# Mutating a minibinder against a TfoX/Sxy family protein

Our target is a TfoX/Sxy family protein from the Terrabacteria group.

Target sequence: MESPRLIQSHSAEAAFAELVERYRGRPGVTTGTGFGASPGLRIAGRIFAMLIQGSLVVKLPAARVDELLTSGVGQPFDAGRGRPMREWVTIPESSLGEWRPLTAEAFAFVSDRR

Starting binder: VEEELMEGFSRRERRLFRRYMREFRRVVRRARRTGDVEAVRRAIREISEEAFRRGMSEDYLDNLTDAFLQVIFQ

Predicted structure:
């Protein structure tokens, strides 16, 4: 029996690749090389979206992150210090329909900070 | 990007931030050669704990960790 997990990972990779294509070619947008093979989307050198372990991770204002956590659309993102980041949120594959609009929000947020 | 993340911190806090970033970059560079991903995870935790012990604010720790992400996913 093939693992359903491998099939789901393929779907998340394809969805993120589509996001990358939406932003490729826009002024100031680059895809970083990343540690390993999983690059992040950048605007003016600042990351606004990443794919981590089958989930989208995006940078958003803290109040927006709080909303997404409260609604259950997002989950806390711990970058490794044992505490959630206030301006980053994980959007699991179960919320795949939110990936495109939330990435657009992150792009706008990080672009305006420049 | 790193300079933006230090905005509003004292001269001492910015000096330490730069020191932490130099150490972190060294760890990542070594990890890329060796494949030791756990070394990167340990560095995040250890540097953050040291900064916490020195009295750095949660804002400082978030910004330092954001800077770490910029290096990892560069």
């Amino acid at each position: 029996m093939e693992s359903p997990r491998l099939i789901q990972s393929h779907s998340a990779e394809a969805a993120f690749a589509e996001l990358v294509e939406r932003y490729r070619g826009r002024p100031g947008v680059t895809t970083g090389t990343g540690f390993g093979a999983s690059p992040g989307l950048r605007i003016a050198g600042r990351i606004f979206a990443m794919l981590i372990q089958g989930s989208l991770v995006v940078k958003l204002p803290a109040a927006r992150v709080d909303e997404l956590l409260t609604s259950g659309v997002g989950q806390p993102f711990d970058a490794g210090r044992g505490r959630p980041m206030r301006e980053w949120v994980t959007i699991p594959e179960s919320s795949l329909g939110e990936w495109r609009p939330l990435t657009a929000e992150a792009f706008a947020f990080v672009s305006d900070r420049r | 990007v790193e300079e933006e993340l230090m905005e509003g911190f004292s001269r001492r806090e910015r000096r330490l931030f730069r020191r932490y970033m130099r150490e972190f970059r060294r760890v990542v560079r070594r990890a890329r050669r060796t494949g030791d991903v756990e070394a990167v995870r340990r560095a995040i935790r250890e540097i953050s704990e040291e900064a916490f012990r020195r009295g750095m604010s949660e804002d400082y720790l978030d910004n330092l960790t954001d800077a770490f992400l910029q290096v990892i996913f560069q």

Every structure and binding effect we discuss is a computed prediction, and none comes from a measurement.

## V37A

The binder with V37A is predicted to be a comparable hit to the reference, our best design so far, which for now is the starting sequence. Val37, in the binder's third helix, rests against the target's Phe35. The shorter alanine makes no steady contact, so this hydrophobic touch seems dispensable. We keep the reference.

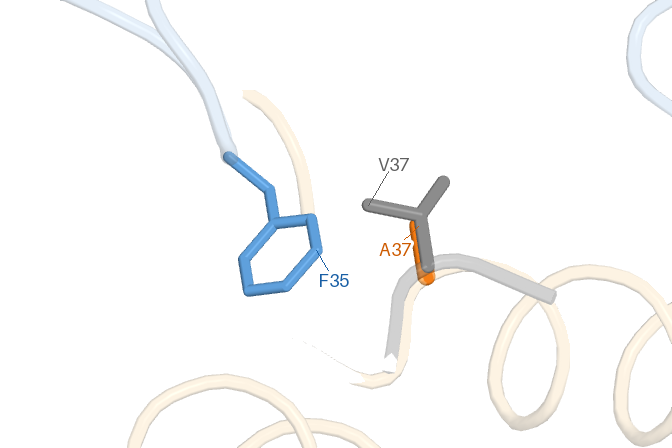
V37A beside target Phe35, with the old side chain gray, the new one orange and target residues blue. Here and below, any dashes link polar atoms that lie close in one sampled model; the discussion ignores those that don't recur across predictions.

## V37T and I44L

The model says V37T with I44L leaves the interface about as strong as before. Both are in helix 3, and both preserve size. Threonine still meets the target's Phe35, and leucine, like isoleucine, lies against its Gly80 and Arg81. Binder Thr65 adds a hydrogen bond to that arginine, without evident benefit. The reference stands.

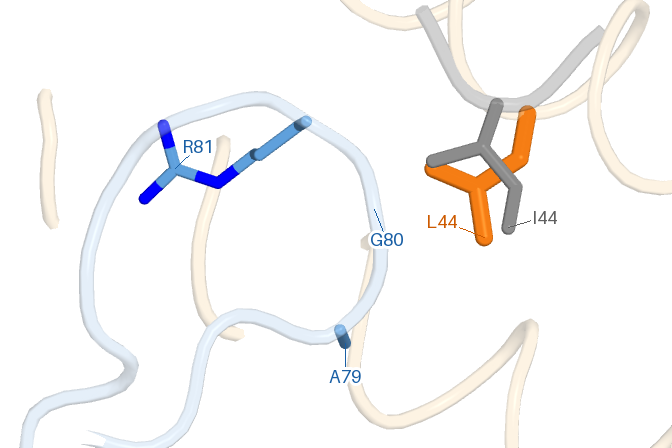
I44L with target Ala79, Gly80 and Arg81.

## A31G and Q70G

Looking at A31G with Q70G, the predicted verdict is favorable. In helix 2, Gly31 only grazes the target's Phe35, where alanine packed. In helix 4, Gly70 keeps a backbone hydrogen bond to target Arg42 but loses glutamine's packing and hydrogen bond with Ile47. Target Arg81 trades contacts with binder Ile44, Ser48 and Leu61 for one with Thr65. These mostly lost contacts don't explain the gain, and we can't credit either mutation alone. This design becomes the reference.

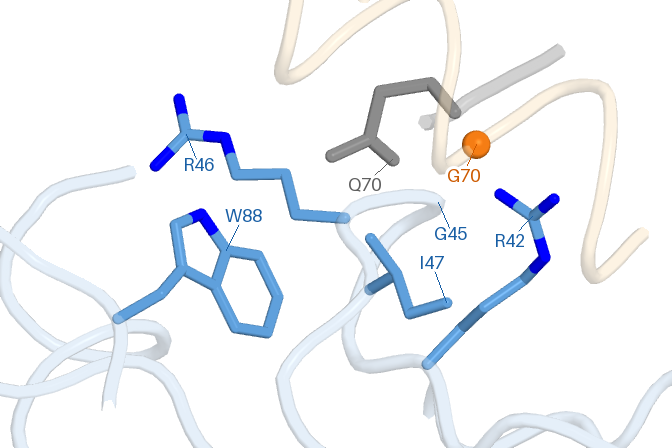
Q70G with target Arg42, Arg46, Ile47 and Trp88.

## G31P and L69Q

With G31P and L69Q, predicted affinity goes sharply down. Leu69, in helix 4, nestles among the target's Met50, Phe77, Ala79 and Trp88. Polar glutamine only skims this hydrophobic patch and loses Trp88 altogether. Pro31 brushes target Phe35 as glycine did, but proline tends to disrupt helices, so either mutation could be responsible. We carry neither forward.

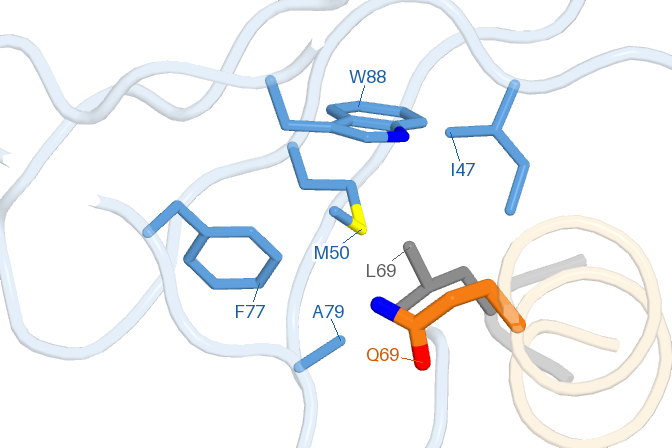
L69Q among target Ile47, Met50, Phe77, Ala79 and Trp88.

## L61W and L69D

The binder with L61W and L69D is predicted to be a far weaker hit than the reference. Leu61, also in helix 4, lightly touches the target's Arg81 and Arg83, while Leu69 occupies the hydrophobic patch. The mutant can't be placed reliably, so we have no new contacts to read. Burying a charged aspartate is a plausible problem, though the bulky tryptophan may contribute. We drop both.

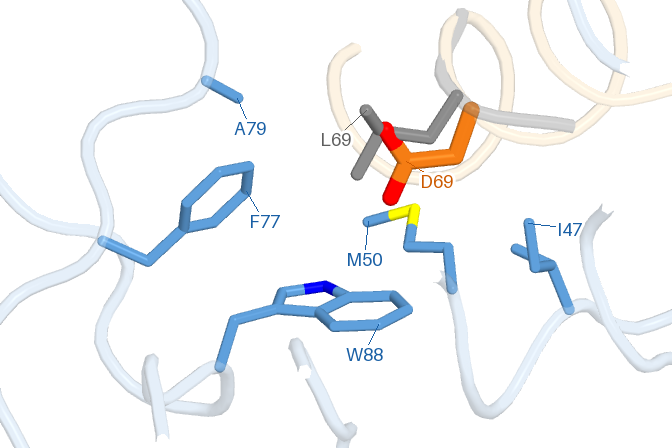
L69D laid onto the earlier design's pose, near target Met50, Phe77, Ala79 and Trp88.

## V37A and R45K

The model says V37A with R45K leaves binding essentially intact. Ala37 again lets go of the target's Phe35, and binder Val40 does too. Arg45, in helix 3, only skirts the target loop from Gly80 to Gly82, and lysine offers the same charge and a similarly faint touch. Neither position seems to bear much load, and the reference stays.

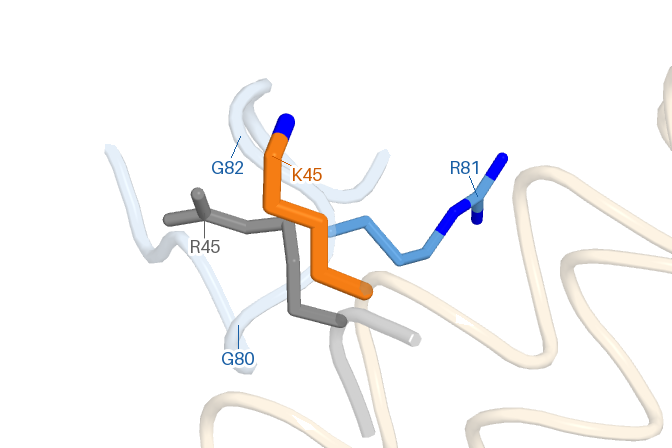
R45K near target Gly80, Arg81 and Gly82.

## S48D

Looking at S48D, the predicted binding verdict is favorable. Ser48, in helix 3, hardly reaches the target's Arg81. Aspartate packs against it and forms a salt bridge with neighboring Arg83. Elsewhere, binder Ile44 regains target Arg81 and binder Phe73 reaches target Pro39, while binder Ile72 loses a backbone hydrogen bond to target Phe35. A negative charge facing an arginine-rich loop is the likely reason for the gain. This is our new reference.

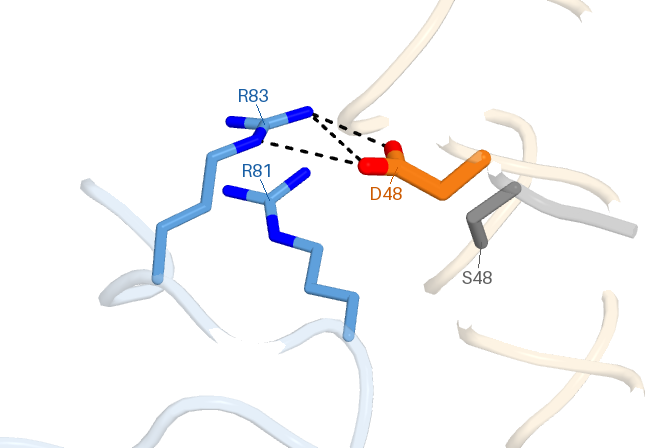
S48D with target Arg81 and Arg83.

## V37A and G70N

For V37A with G70N, predicted affinity goes up. Asn70 gives up glycine's backbone hydrogen bond to the target's Arg42 and bonds to the backbone of target Ile47, as the original glutamine did. Ala37 this time stays against target Phe35. Since V37A made little difference earlier, we might suspect the asparagine, but it isn't tested alone. Both mutations enter the reference.

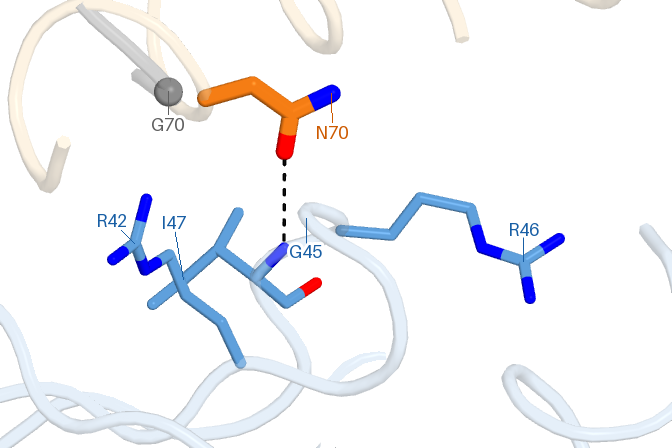
G70N with target Arg42, Gly45, Arg46 and Ile47.

## G31S and E58L

The binder with G31S and E58L is predicted to be about as good a hit as the reference. Ser31 sits more closely against the target's Phe35 than glycine does. In helix 4, Glu58 forms salt bridges with target Arg81 and Arg83, and leucine exchanges them for a backbone hydrogen bond to Arg86. Perhaps binder Asp48 and Asp62 already satisfy those arginines, or perhaps the two mutations offset each other. The reference is unchanged.

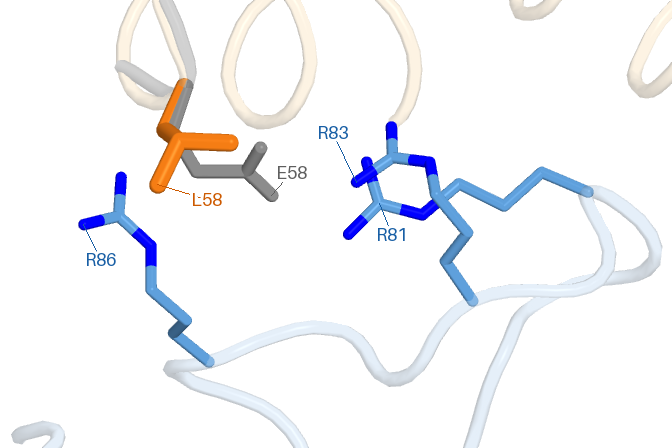
E58L with target Arg81, Arg83 and Arg86.

## G31T and D66E

The model says G31T with D66E weakens the interface. Thr31 packs against the target's Phe35, which glycine only grazes. Asp66, in helix 4, has a salt bridge to target Lys59 and a hydrogen bond to target Trp88. The longer glutamate keeps the bridge and leans on both residues, but loses that hydrogen bond. Aspartate's shorter reach may fit better, although we can't rule out a cost from threonine. We keep neither.

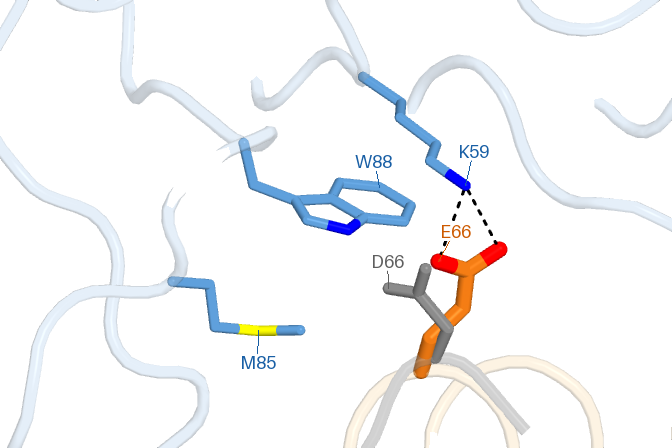
D66E with target Lys59, Met85 and Trp88.

## F73L

Looking at F73L, the predicted verdict is unfavorable. Phe73, at the end of helix 4, fits among the target's Thr33, Gly34, Ser38, Pro39, Gly40, Ile47 and Met50. Leucine keeps part of this packing but loses Thr33, Pro39 and Gly40. New hydrogen bonds from binder Leu73 and Asn70 to target Arg42 don't make up the difference. Being hydrophobic seems insufficient here without the broad ring, so phenylalanine stays.

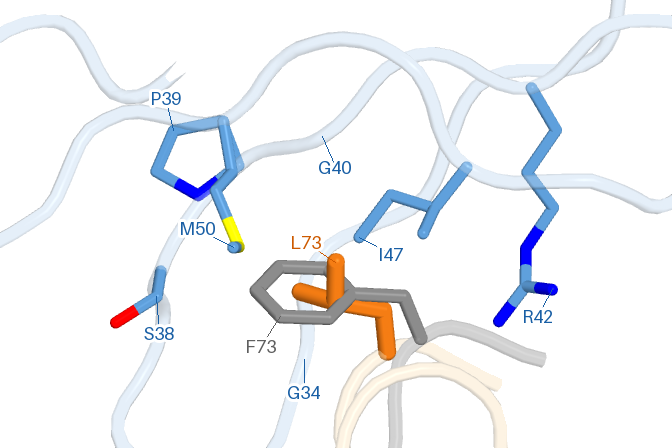
F73L among target Gly34, Ser38, Pro39, Gly40, Ile47 and Met50.

## D48T and F73H

With D48T and F73H, computed affinity falls steeply. Thr48 still lies against the target's Arg81, but being neutral it loses the salt bridges that aspartate now makes with both Arg81 and Arg83. His73 has a smaller, more polar ring than phenylalanine. It hydrogen-bonds to the backbone of target Ser38 yet misses Thr33, Pro39 and Gly40. The two losses probably add up, and we retain the reference.

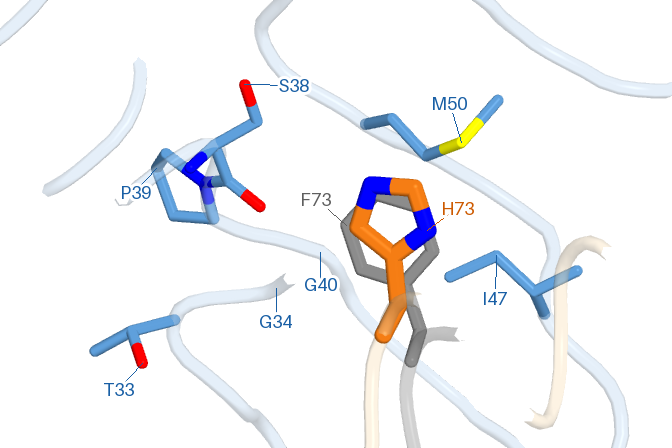
F73H with target Thr33, Gly34, Ser38, Pro39, Ile47 and Met50.

## F73S

The binder with F73S is predicted to be a weaker hit than the reference. Serine hydrogen-bonds to the target's Arg42, but all of the ring's packing, from Thr33 across to Met50, is gone. A small polar side chain apparently can't repay the loss of so much buried surface. We stay with Phe73.

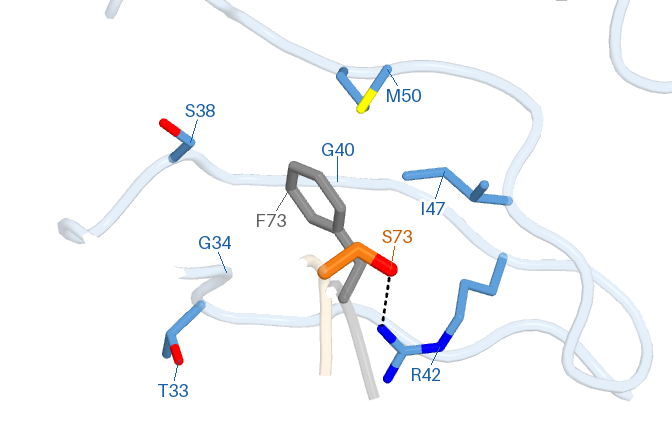
F73S near target Ser38, Arg42, Ile47 and Met50.

## L69I and I72K

The model says L69I with I72K loosens the binder's hold. Ile69 meets the same target residues as leucine: Met50, Ala79 and Trp88. One turn along helix 4, Ile72 rests on the target's Phe35, whereas lysine finds no stable partner. Binder Asp48 and Glu58 also each lose a salt bridge to the arginine loop. The contacts point toward the lysine, though isoleucine's different branching could matter too. Neither is kept.

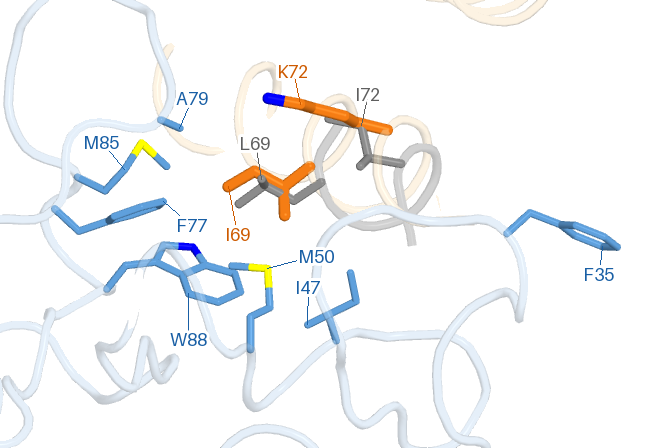
L69I and I72K with target Phe35, Met50, Ala79 and Trp88.

## F73E

Looking at F73E, the predicted binding verdict is unfavorable. Of the ring's packing partners on the target, glutamate retains only Ile47. Its backbone hydrogen-bonds to target Arg42, but no salt bridge forms. Negative charge seems to offer little in this largely uncharged pocket, and as with the other replacements, lost packing is the likely cost. The reference holds.

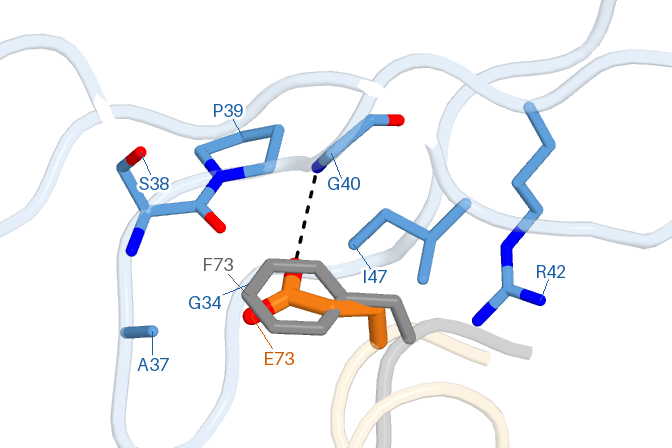
F73E with target Ser38, Pro39, Arg42 and Ile47.

## E58D and D62K

For E58D with D62K, predicted affinity drops a long way. The shorter Asp58 loses glutamate's salt bridges to the target's Arg81 and Arg83 and only brushes Arg86. Asp62, in helix 4, bridges target Arg81 and Arg86, while lysine pairs with target Glu87 instead. Binder Asp59 loses its bridge to Arg86 as well. Because the design with Leu58 tolerated losing the bridges at 58, the charge reversal at 62 is the likelier cause, though it isn't isolated. We discard both.

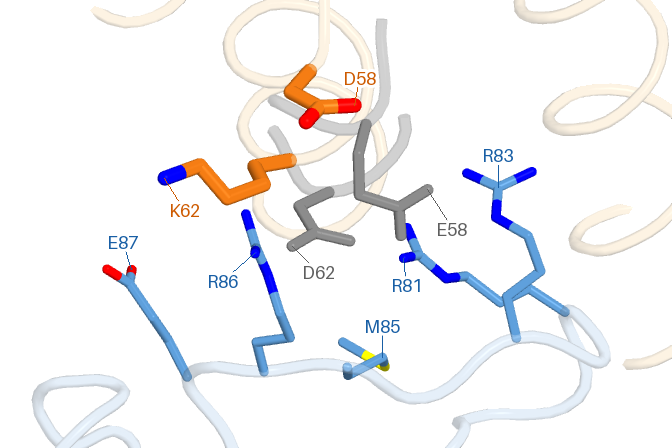
D62K and E58D with target Arg81, Arg83, Arg86 and Glu87.

## D48W

The binder with D48W is a weaker predicted hit than the reference. Tryptophan lies against the target's Arg81 and Arg83, but it can't form aspartate's salt bridges. Together with what we see for serine and threonine, this suggests that charge matters more than bulk here. Asp48 stays.

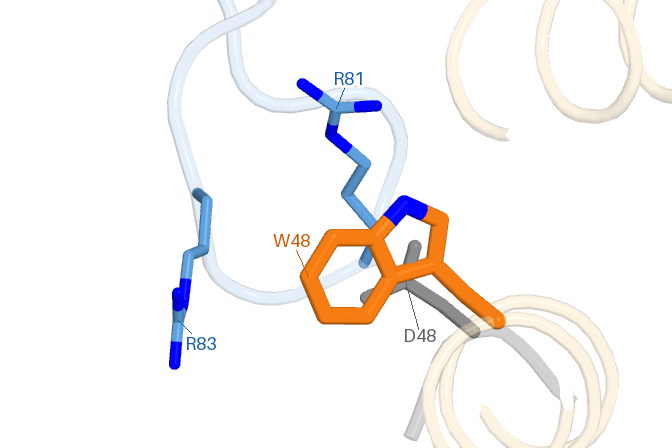
D48W with target Arg81 and Arg83.

## What the predictions favor

Our best design is the one reached with V37A and G70N. Relative to the start it carries A31G, V37A, S48D and Q70N, and it is predicted to bind far better, with a confidently modelled interface.

Final binder: VEEELMEGFSRRERRLFRRYMREFRRVVRRGRRTGDAEAVRRAIREIDEEAFRRGMSEDYLDNLTDAFLNVIFQ

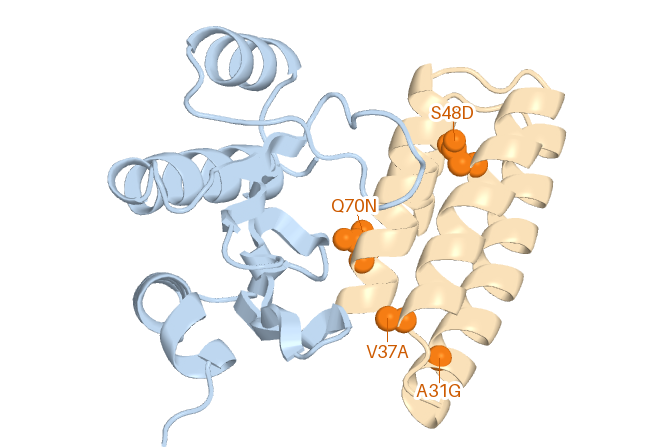
The whole final complex, with the target pale blue, the binder pale orange and side chains that differ from the start as orange spheres.

So what does this target want? The predictions favor hydrophobic anchors on the binder's fourth helix. The clearest is Phe73, filling the pocket around target Pro39, Ile47 and Met50. They also favor Leu69 against target Met50, Ala79 and Trp88, and Ile72 against target Phe35, although those two change only alongside other mutations.

They favor acidic side chains opposite the target's basic ones: Asp48 facing Arg81 and Arg83, Asp62 facing Arg81 and Arg86, and, more tentatively, Asp66 between Lys59 and Trp88. Asn70, bonding to the backbone of target Ile47, appears to suit its place. Binder positions 37, 44 and 45 accept conservative changes, and Glu58 seems less essential than its salt bridges suggest.

The predictions argue against shrinking the ring at 73, putting polar or charged side chains at the hydrophobic anchors, removing the charge at 48, and placing a positive charge at 62 among the target's arginines.